Antibody Fv design against a Bacillota ASCH domain protein

The target was an ASCH domain-containing protein from Bacillota, possibly a single domain of a longer chain. Its sequence: MSELLTNELLALVLSGKKRATASSLLAFEAEGARLPEVGDYSIVTDWAGTPCCIIRTTAVTVLPFCEMTYGICSREGEDETLESWQRGHRRFFTEEGAELGYEFAEDMPIVFEEFEVVYRK

The site was a surface of beta strands and adjoining loops, with hydrophobic and aromatic side chains among charged ones. The starting antibody Fv: VH: EVQLVESGGGLVQPGGSLRLSCAASGFTFDESIMNWVRQAPGKGLEWVSYISLDGDATYYADSVKGRFTISRDNAKNSLYLQMNSLRAEDTAVYYCAREYFDIEDDTVIIMIDYWGQGTLVTVSS VL: DIVMTQSPLSLPVTPGEPASISCRSSQSLVDRNGETLLDWYLQKPGQSPQLLIYLDSNRFSGVPDRFSGSGSGTDFTLKISRVEAEDVGVYYCMQSRGISTFGQGTRLEIK

The predicted pose of the binder on its target:
Amino acid sequence: MSELLTNELLALVLSGKKRATASSLLAFEAEGARLPEVGDYSIVTDWAGTPCCIIRTTAVTVLPFCEMTYGICSREGEDETLESWQRGHRRFFTEEGAELGYEFAEDMPIVFEEFEVVYRK
Amino acid sequence: EVQLVESGGGLVQPGGSLRLSCAASGFTFDESIMNWVRQAPGKGLEWVSYISLDGDATYYADSVKGRFTISRDNAKNSLYLQMNSLRAEDTAVYYCAREYFDIEDDTVIIMIDYWGQGTLVTVSS
Amino acid sequence: DIVMTQSPLSLPVTPGEPASISCRSSQSLVDRNGETLLDWYLQKPGQSPQLLIYLDSNRFSGVPDRFSGSGSGTDFTLKISRVEAEDVGVYYCMQSRGISTFGQGTRLEIK
């Protein structure tokens, strides 16, 4: 992830436009990581790793990539259309899968995490 | 100085309703998550409800879900709990509590630091 | 929900002696950022709860240094190095890793 993209996503979170994030369940499995749960706190940092805000998870939904709708994905605040979201996330998950050892599939499970900002620096 | 003052408790029959209020002062109210916590006589603490900064997200313990409604009015520095369909098991002292968040020198602070004095709700025939 | 289990439930102590209270969680309280979301409260007789320790080991403002917290992801301890008469009350652990839940409480009494 580039410095420019990191700072753009942070700005979306700080403004309240970005209220969700989509992750691959396969990535959690590949890394042995615990899934997010409602009530989780997360620290959001800038590119340098400096804490900038605290978020709290408000909902977690697992659904297949191909079942995503714009009503859901629009909560990420990153895309104006479902097609834009799909194109960007196909690319992202394909690249991540090559790195972590999973393959993108249209039916792969997506962990859709919604959150709110509870503190801004 | 941070102050939280609950009011609106009293005696009510089963199936009745009460509205609790919590008046906040000494801090920026709309920058704090707010909680209700209750304590039945002689018993431990039970979390009841949570409300987000702007009031858009609310959460409830299973024991009160569908019967209680948390709300806030940030212009009046006030937190509310509307309690409907009250049961004997809802008898308790109800506290409002502030959840404070900060980042100081790259150190994260998360704590429920200040509690009101509580208001007693008694549900009895 | 994350279940919090305290022991002992009743703790009689001679003034000046140390005291130790255990709290165990049904799952890890370490968040994705490495913070341990476990707090300790004291409720003195007739009073509302007051915060003692936040994030496992941090003493809240004004809390005497005879109070200390420590723990691992699921096992936590509050220690009082020398119990004083003002320390009487019920001690609660609370987690905020998920939807907040409390332990049952530990009643500290002077023998």
């Amino acid at each position: 992830m580039s410095e420019l993209l990191t700072n753009e996503l942070l700005a979306l979170v700080l403004s309240g436009k970005k209220r969700a994030t989509a992750s691959s369940l396969l990535a959690f499995e590949a890394e042995g990581a615990r899934l997010p749960e409602v009530g989780d706190y997360s620290i959001v940092t800038d590119w340098a790793g400096t804490p900038c805000c605290i978020i709290r998870t408000t909902a977690v939904t697992v659904l297949p990539f191909c079942e995503m709708t714009y009503g859901i994905c629009s909560r990420e605040g990153e895309d104006e259309t479902l097609e834009s979201w799909q194109r960007g996330h196909r690319r992202f998950f394909t690249e991540e899968g090559a790195e972590l050892g999973y393959e993108f599939a249209e039916d792969m499970p997506i962990v859709f995490e919604e959150f709110e900002v509870v503190y801004r620096k | 100085e941070v102050q939280l003052v609950e009011s609106g408790g009293g005696l009510v029959q089963p199936g009745g309703s009460l509205r609790l209020s919590c008046a906040a002062s000494g801090f920026t109210f709309d920058e704090s998550i707010m909680n209700w916590v209750r304590q039945a006589p002689g018993k431990g603490l039970e979390w009841v409800s949570y409300i987000s900064l702007d009031g858009d997200a609310t959460y409830y313990a299973d024991s009160v879900k569908g019967r209680f409604t948390i709300s806030r009015d940030n212009a009046k520095n006030s937190l509310y709990l509307q309690m409907n369909s009250l049961r004997a098991e809802d008898t308790a002292v109800y506290y409002c509590a502030r959840e404070y968040f900060d980042i100081e020198d790259d150190t994260v602070i998360i704590m429920i630091d200040y509690w009101g004095q509580g208001t007693l709700v008694t549900v009895s025939s | 929900d994350i279940v919090m289990t305290q022991s002992p439930l009743s703790l009689p102590v001679t003034p000046g002696e140390p005291a130790s209270i255990s709290c165990r969680s049904s799952q890890s309280l370490v968040d994705r950022n490495g913070e341990t979301l476990l707090d300790w409260y004291l409720q003195k007789p007739g009073q509302s709860p007051q915060l003692l320790i936040y994030l496992d080991s941090n003493r809240f403002s004004g809390v005497p240094d005879r109070f200390s917290g420590s723990g691992s992801g699921t096992d936590f301890t509050l220690k009082i190095s020398r119990v004083e008469a003002e320390d009487v009350g019920v001690y609660y652990c609370m987690q905020s890793r998920g939807i907040s839940t409390f332990g049952q409480g530990t009643r500290l009494e002077i023998k």

Binder residues are marked HC (heavy chain) or LC (light chain) and numbered sequentially along each chain, not by an antibody scheme. All structures and effects on binding described here were predicted by a model, and none was tested at the bench. Each mutant was made from, and compared with, the best design so far, called the incumbent.

The first mutant combined HC E31H, Y50A and L53N. HC Tyr50 had rested on target Arg56 and hydrogen-bonded to Glu116, HC Leu53 had grazed target residues 116 to 118, and HC Glu31 had no regular partner. Predicted affinity decreased sharply. The mutant could not be placed reliably on the target, so no contacts were available to explain the loss.

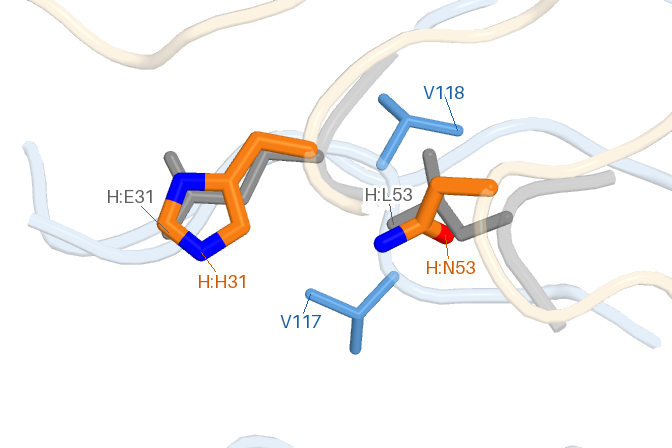
HC L53N and E31H near target Val117 and Val118, with the mutant laid onto the earlier pose, old side chains gray, new ones orange and target residues blue. Each close-up shows one of several predicted models, with close polar atoms joined by dashes; a bond that most other predictions lack is treated as absent in the text.

HC F101V and V108I altered CDR-H3, where Phe101 had covered target Tyr41, Ile54, Val118 and Tyr119, and HC Val108 had touched target Ile43. This mutant outperformed the start in silico and became the incumbent. HC Val101 kept only target Val118 and Tyr119, while HC Ile108 spanned target Tyr41, Ile43 and Ile54. The longer isoleucine may have taken over hydrophobic surface vacated by the ring. HC Asp54 also gained a salt bridge to target Arg120.

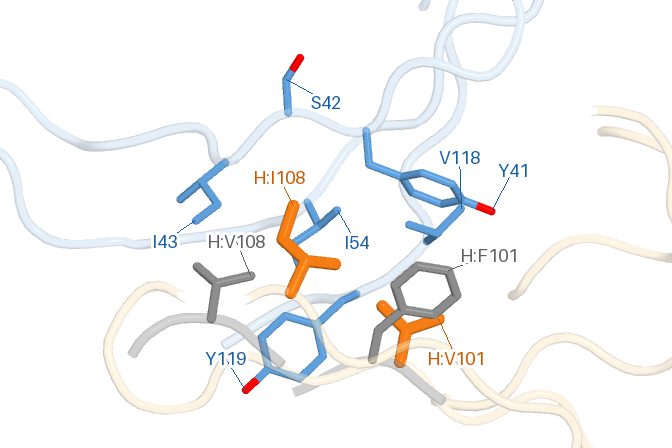
HC F101V and V108I with target Tyr41, Ile43, Ile54, Val118 and Tyr119.

Next came HC D102S and I110P with LC N33I. HC Asp102 had hydrogen-bonded to target Tyr119, while HC Ile110 lay against target Tyr41 and LC Asn33 bonded to its backbone. The result was a predicted loss. Proline still met Tyr41, but both hydrogen bonds disappeared, and the proline may also have strained the loop.

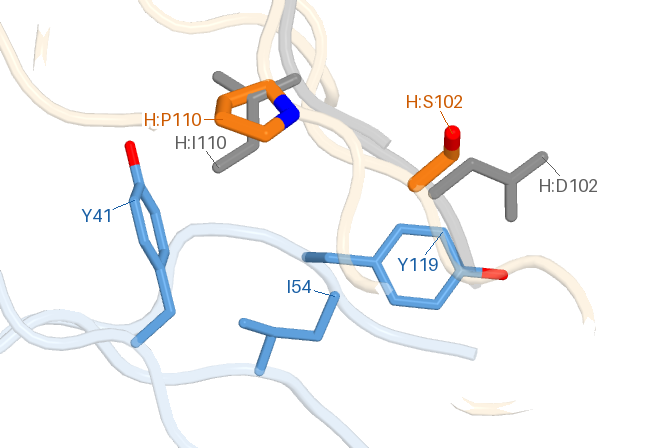
HC D102S and I110P with target Tyr41, Ile54 and Tyr119.

HC A57P, HC D106Y and LC S96F replaced residues that had only brushed the target, at Glu116, at Ile43 and Pro51, and at Tyr41, respectively. The mutant was predicted to bind more tightly, and all three substitutions were carried forward. HC Pro57 settled against target Glu116, LC Phe96 against target Tyr41, and HC Tyr106 against target Pro51, with a hydrogen bond to the Gly49 backbone. HC Ser52 gained a hydrogen bond to target Glu116, and HC Asp56 a salt bridge to target Arg19. Filling loose spots probably helped, though no single substitution could be credited.

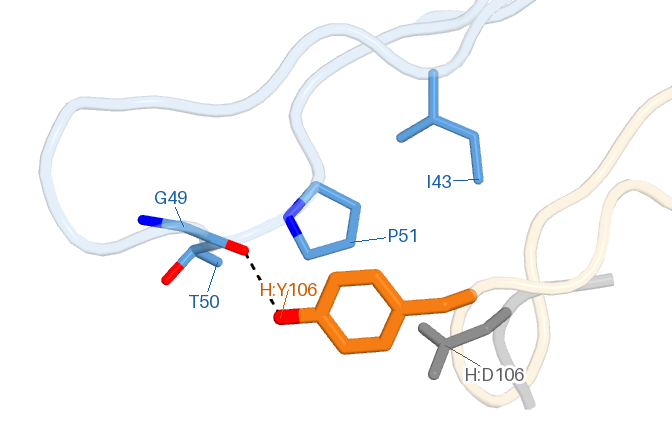
HC D106Y with target Ile43, Gly49, Thr50 and Pro51.

HC S52H and Y106V changed the serine bonded to target Glu116 and the tyrosine at target Gly49 and Pro51. Predicted affinity decreased. Valine lost both of those loop contacts. Histidine kept the hydrogen bond and pressed on target Glu116 and Val118, but HC Tyr50, Leu53 and Pro57 lost packing there, suggesting that it crowded its CDR-H2 neighbors.

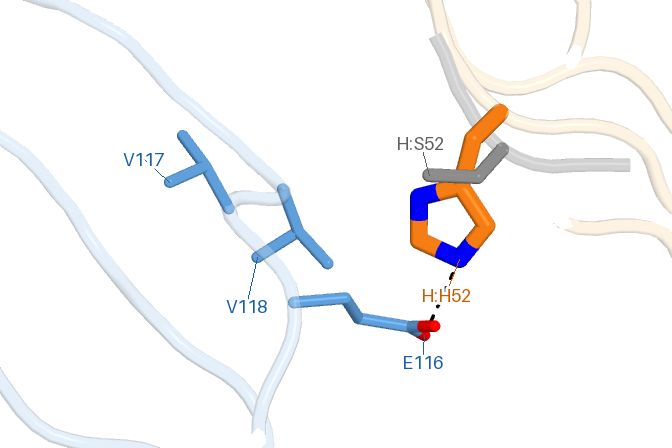
HC S52H with target Glu116, Val117 and Val118.

HC Y50F removed the hydroxyl bonded to target Glu116, and HC E99S shortened a side chain by then only skimming target Tyr41. The pair was predicted to diminish binding. HC Phe50 scarcely reached Glu116, and HC Ser99 had no lasting contact. Losing the hydroxyl's bond to the carboxylate was a likely cause, although the salt bridge to target Arg19 also went.

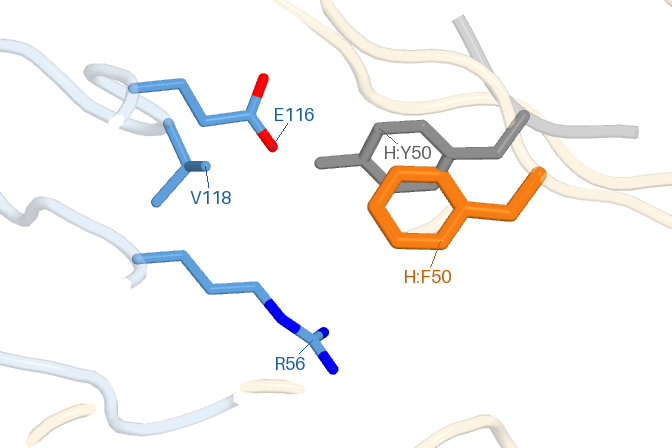
HC Y50F with target Arg56, Glu116 and Val118.

Another mutant carried HC I33P, Y106G and I112T. HC Ile33 had touched target Val118, HC Tyr106 had engaged target Gly49 and Pro51, and HC Ile112 had no consistent partner. Predicted affinity was essentially unchanged, and the incumbent stayed. Proline retained Val118, glycine gave up the tyrosine's contacts, and HC Val101 picked up target Ile54 and Val118. HC Tyr106 therefore seemed dispensable, unless the new packing compensated for it.

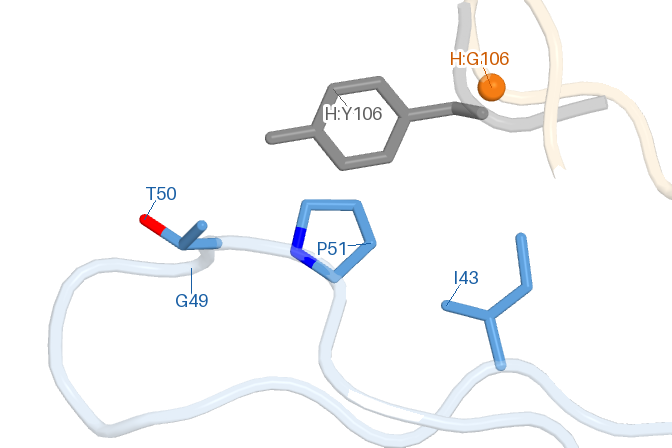
HC Y106G with target Ile43, Gly49, Thr50 and Pro51.

HC Y50L and D102M replaced the hydrogen-bonding partners of target Glu116 and Tyr119, respectively. The mutant underperformed in silico. Leucine lost touch with the target, methionine lay on Tyr119 without bonding to it, and the salt bridge to target Arg120 opened. Hydrophobic bulk apparently could not stand in for the polar groups.

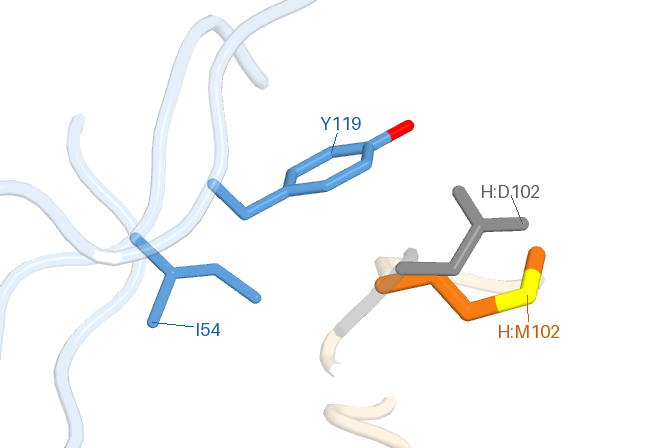
HC D102M with target Ile54 and Tyr119.

HC I33T, S52F and L53Y changed two residues resting on target Val118 and the serine bonded to target Glu116. A large predicted loss followed. HC Thr33 made no stable contact, although both new rings reached Val118 and HC Tyr53 bonded to the target Val117 backbone. The serine's bond was gone, as was the packing of HC Tyr50 on Glu116, again suggesting little room for bulk at HC position 52.

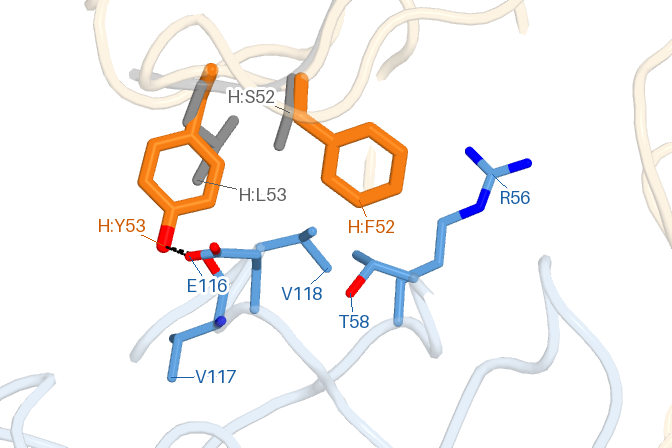
HC L53Y and S52F with target Arg56, Thr58 and Glu116 to Val118, the old binder laid onto the new pose.

HC D56Q and LC R97W each removed a charge. HC Asp56 had paired with target Arg19, while LC Arg97 had bridged target Glu37 and Asp40 and bonded to the Val38 and Gly39 backbone. This mutant was predicted to bind more weakly. Glutamine found no partner and tryptophan only grazed the acidic patch, so the likely cost was polar contacts lost without replacement.

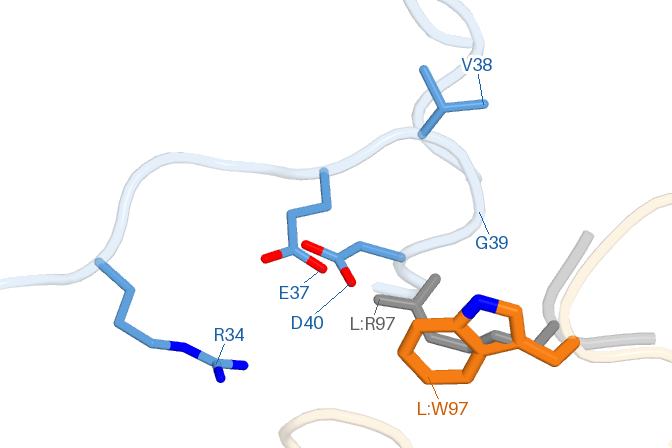
LC R97W with target Arg34 and Glu37 to Asp40.

HC T107E was combined with LC N33S and R97Y. HC Thr107 had brushed target Ile43, LC Asn33 had bonded to the target Tyr41 backbone, and LC Arg97 had held the acidic patch. Predicted affinity increased, making this the incumbent. LC Tyr97 lay across target Gly39 and Asp40 and hydrogen-bonded to Arg34 and Asp40, while the other two new residues made little or no contact. Combined packing and hydrogen bonding plausibly outweighed the lost salt bridges, though the tyrosine was not tested alone.

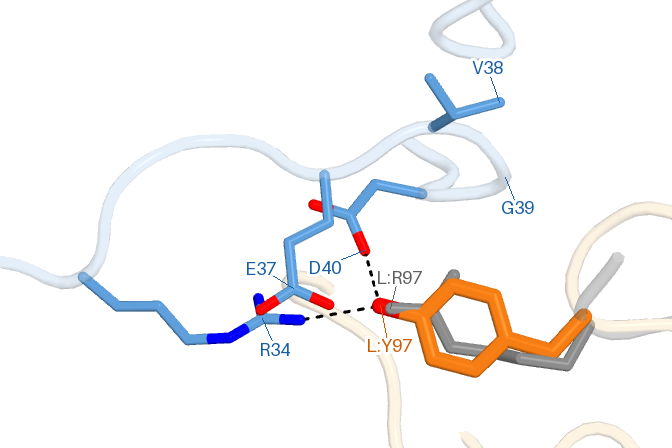
LC R97Y with target Arg34 and Glu37 to Asp40.

HC S32F enlarged a residue with no regular target contact, and HC I110V trimmed one lying on target Tyr41. The outcome was a predicted loss. Valine still touched Tyr41 and phenylalanine gained no partner, so the contacts left the result unexplained.

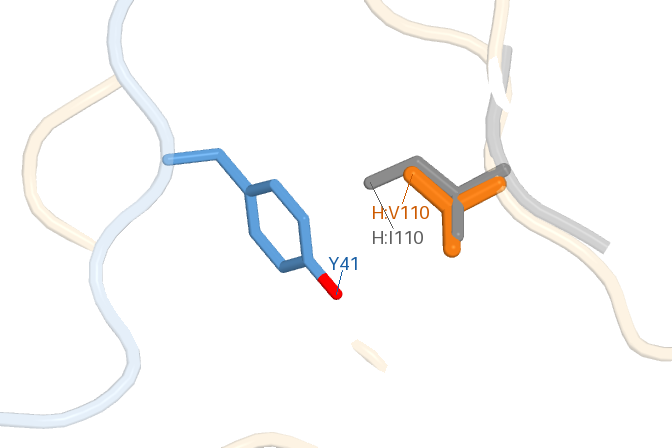
HC I110V with target Tyr41.

HC Y59W and I108F enlarged a tyrosine loosely facing target Arg56, Thr58 and Glu116, and the isoleucine on target Tyr41, Ile43 and Ile54. Together they were predicted to diminish binding. Tryptophan reached Thr58 and phenylalanine kept the isoleucine's partners, but HC Val101 lost target Ile54, perhaps displaced by the larger ring.

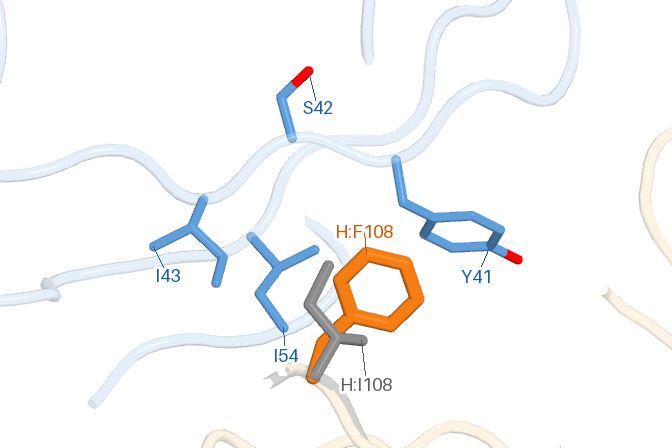
HC I108F with target Tyr41, Ser42, Ile43 and Ile54.

LC F96M and Y97E replaced the CDR-L3 ring on target Tyr41 and its neighbor at target Arg34, Gly39 and Asp40. Predicted affinity decreased steeply. Methionine hardly met Tyr41, and glutamate put a negative charge beside Asp40, which also lost contacts with LC Asp31 and Arg32. Repulsion and reduced aromatic packing probably both contributed.

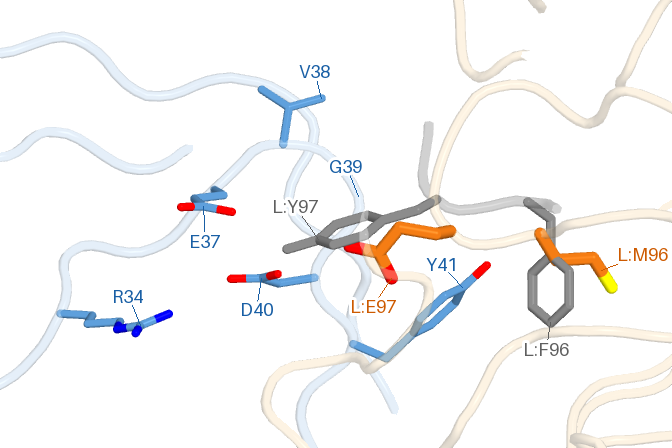
LC Y97E and F96M with target Arg34 and Glu37 to Tyr41.

HC Y50R and I110R put arginines in place of the residues contacting target Glu116 and Tyr41. The mutant greatly underperformed in silico. HC Arg50 formed a salt bridge to Glu116 but sat near the positive target Arg56, while HC Arg110 touched and hydrogen-bonded to Tyr41. Repulsion and the cost of burying charge may have outweighed those bonds.

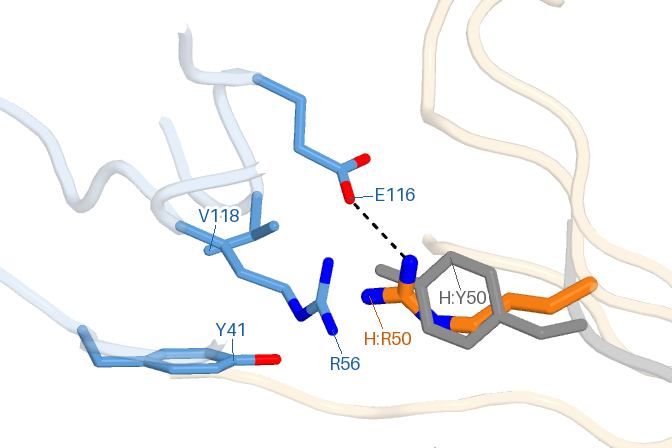
HC Y50R with target Tyr41, Arg56, Glu116 and Val118.

HC I108V came with LC R32F and F96L. HC Ile108 had covered target Tyr41, Ile43 and Ile54, and LC Phe96 had shared Tyr41. LC Arg32 had bridged target Asp40 and Glu113, bonded to Ser42 and leaned on Pro36. The mutant was predicted to bind far more weakly. The pose shifted, leaving LC Phe32 without a partner, HC Val108 on target Ile43 and Pro51, and LC Leu96 still on Tyr41. Loss of the arginine's polar network was a plausible cause.

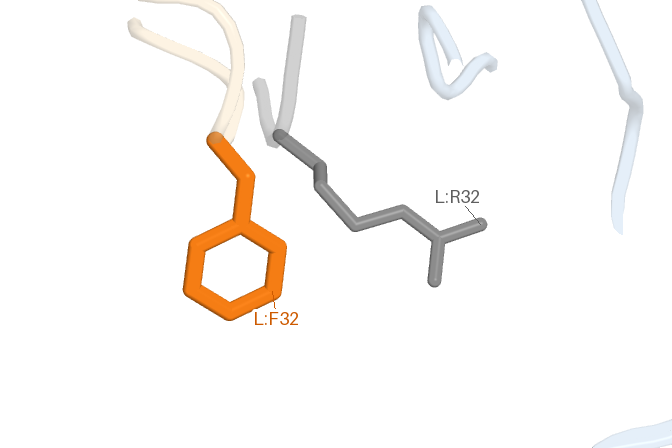
LC R32F, with the old binder laid onto the new pose and no target residue near enough to draw.

The best design overall was the eleventh mutant, carrying HC A57P, F101V, D106Y, T107E and V108I with LC N33S, S96F and R97Y. It showed a large predicted gain over the start, and its interface was modelled with confidence. Its sequence: VH: EVQLVESGGGLVQPGGSLRLSCAASGFTFDESIMNWVRQAPGKGLEWVSYISLDGDPTYYADSVKGRFTISRDNAKNSLYLQMNSLRAEDTAVYYCAREYVDIEDYEIIIMIDYWGQGTLVTVSS VL: DIVMTQSPLSLPVTPGEPASISCRSSQSLVDRSGETLLDWYLQKPGQSPQLLIYLDSNRFSGVPDRFSGSGSGTDFTLKISRVEAEDVGVYYCMQFYGISTFGQGTRLEIK

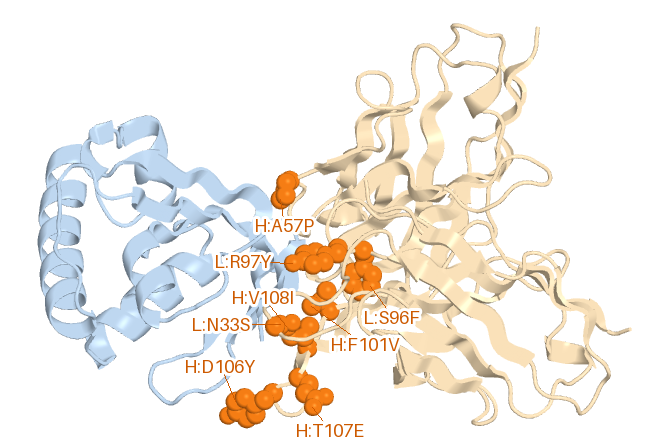
The final complex, with the target pale blue, the binder pale orange and side chains that differ from the start as orange spheres.

Because substitutions always came in groups, the preferences of single positions remained inferences. On the hydrophobic patch of target Tyr41, Ile43 and Ile54, the predictions favored branched aliphatic residues (HC Val101, Ile108 and Ile110, beside the unvaried Ile103) and the ring of LC Phe96. Around it, they favored hydroxyls at HC Tyr50 and Ser52 for target Glu116, an acceptor at HC Asp102 for target Tyr119, a positive LC Arg32 for target Asp40 and Glu113, and a polar aromatic LC Tyr97 for target Arg34 and Asp40. HC position 106 appeared more tolerant. The predictions disfavored any tested replacement of HC Tyr50 or Ile110, rings at HC positions 52 and 108, a negative charge at LC position 97, and trading established hydrogen bonds for bulk alone.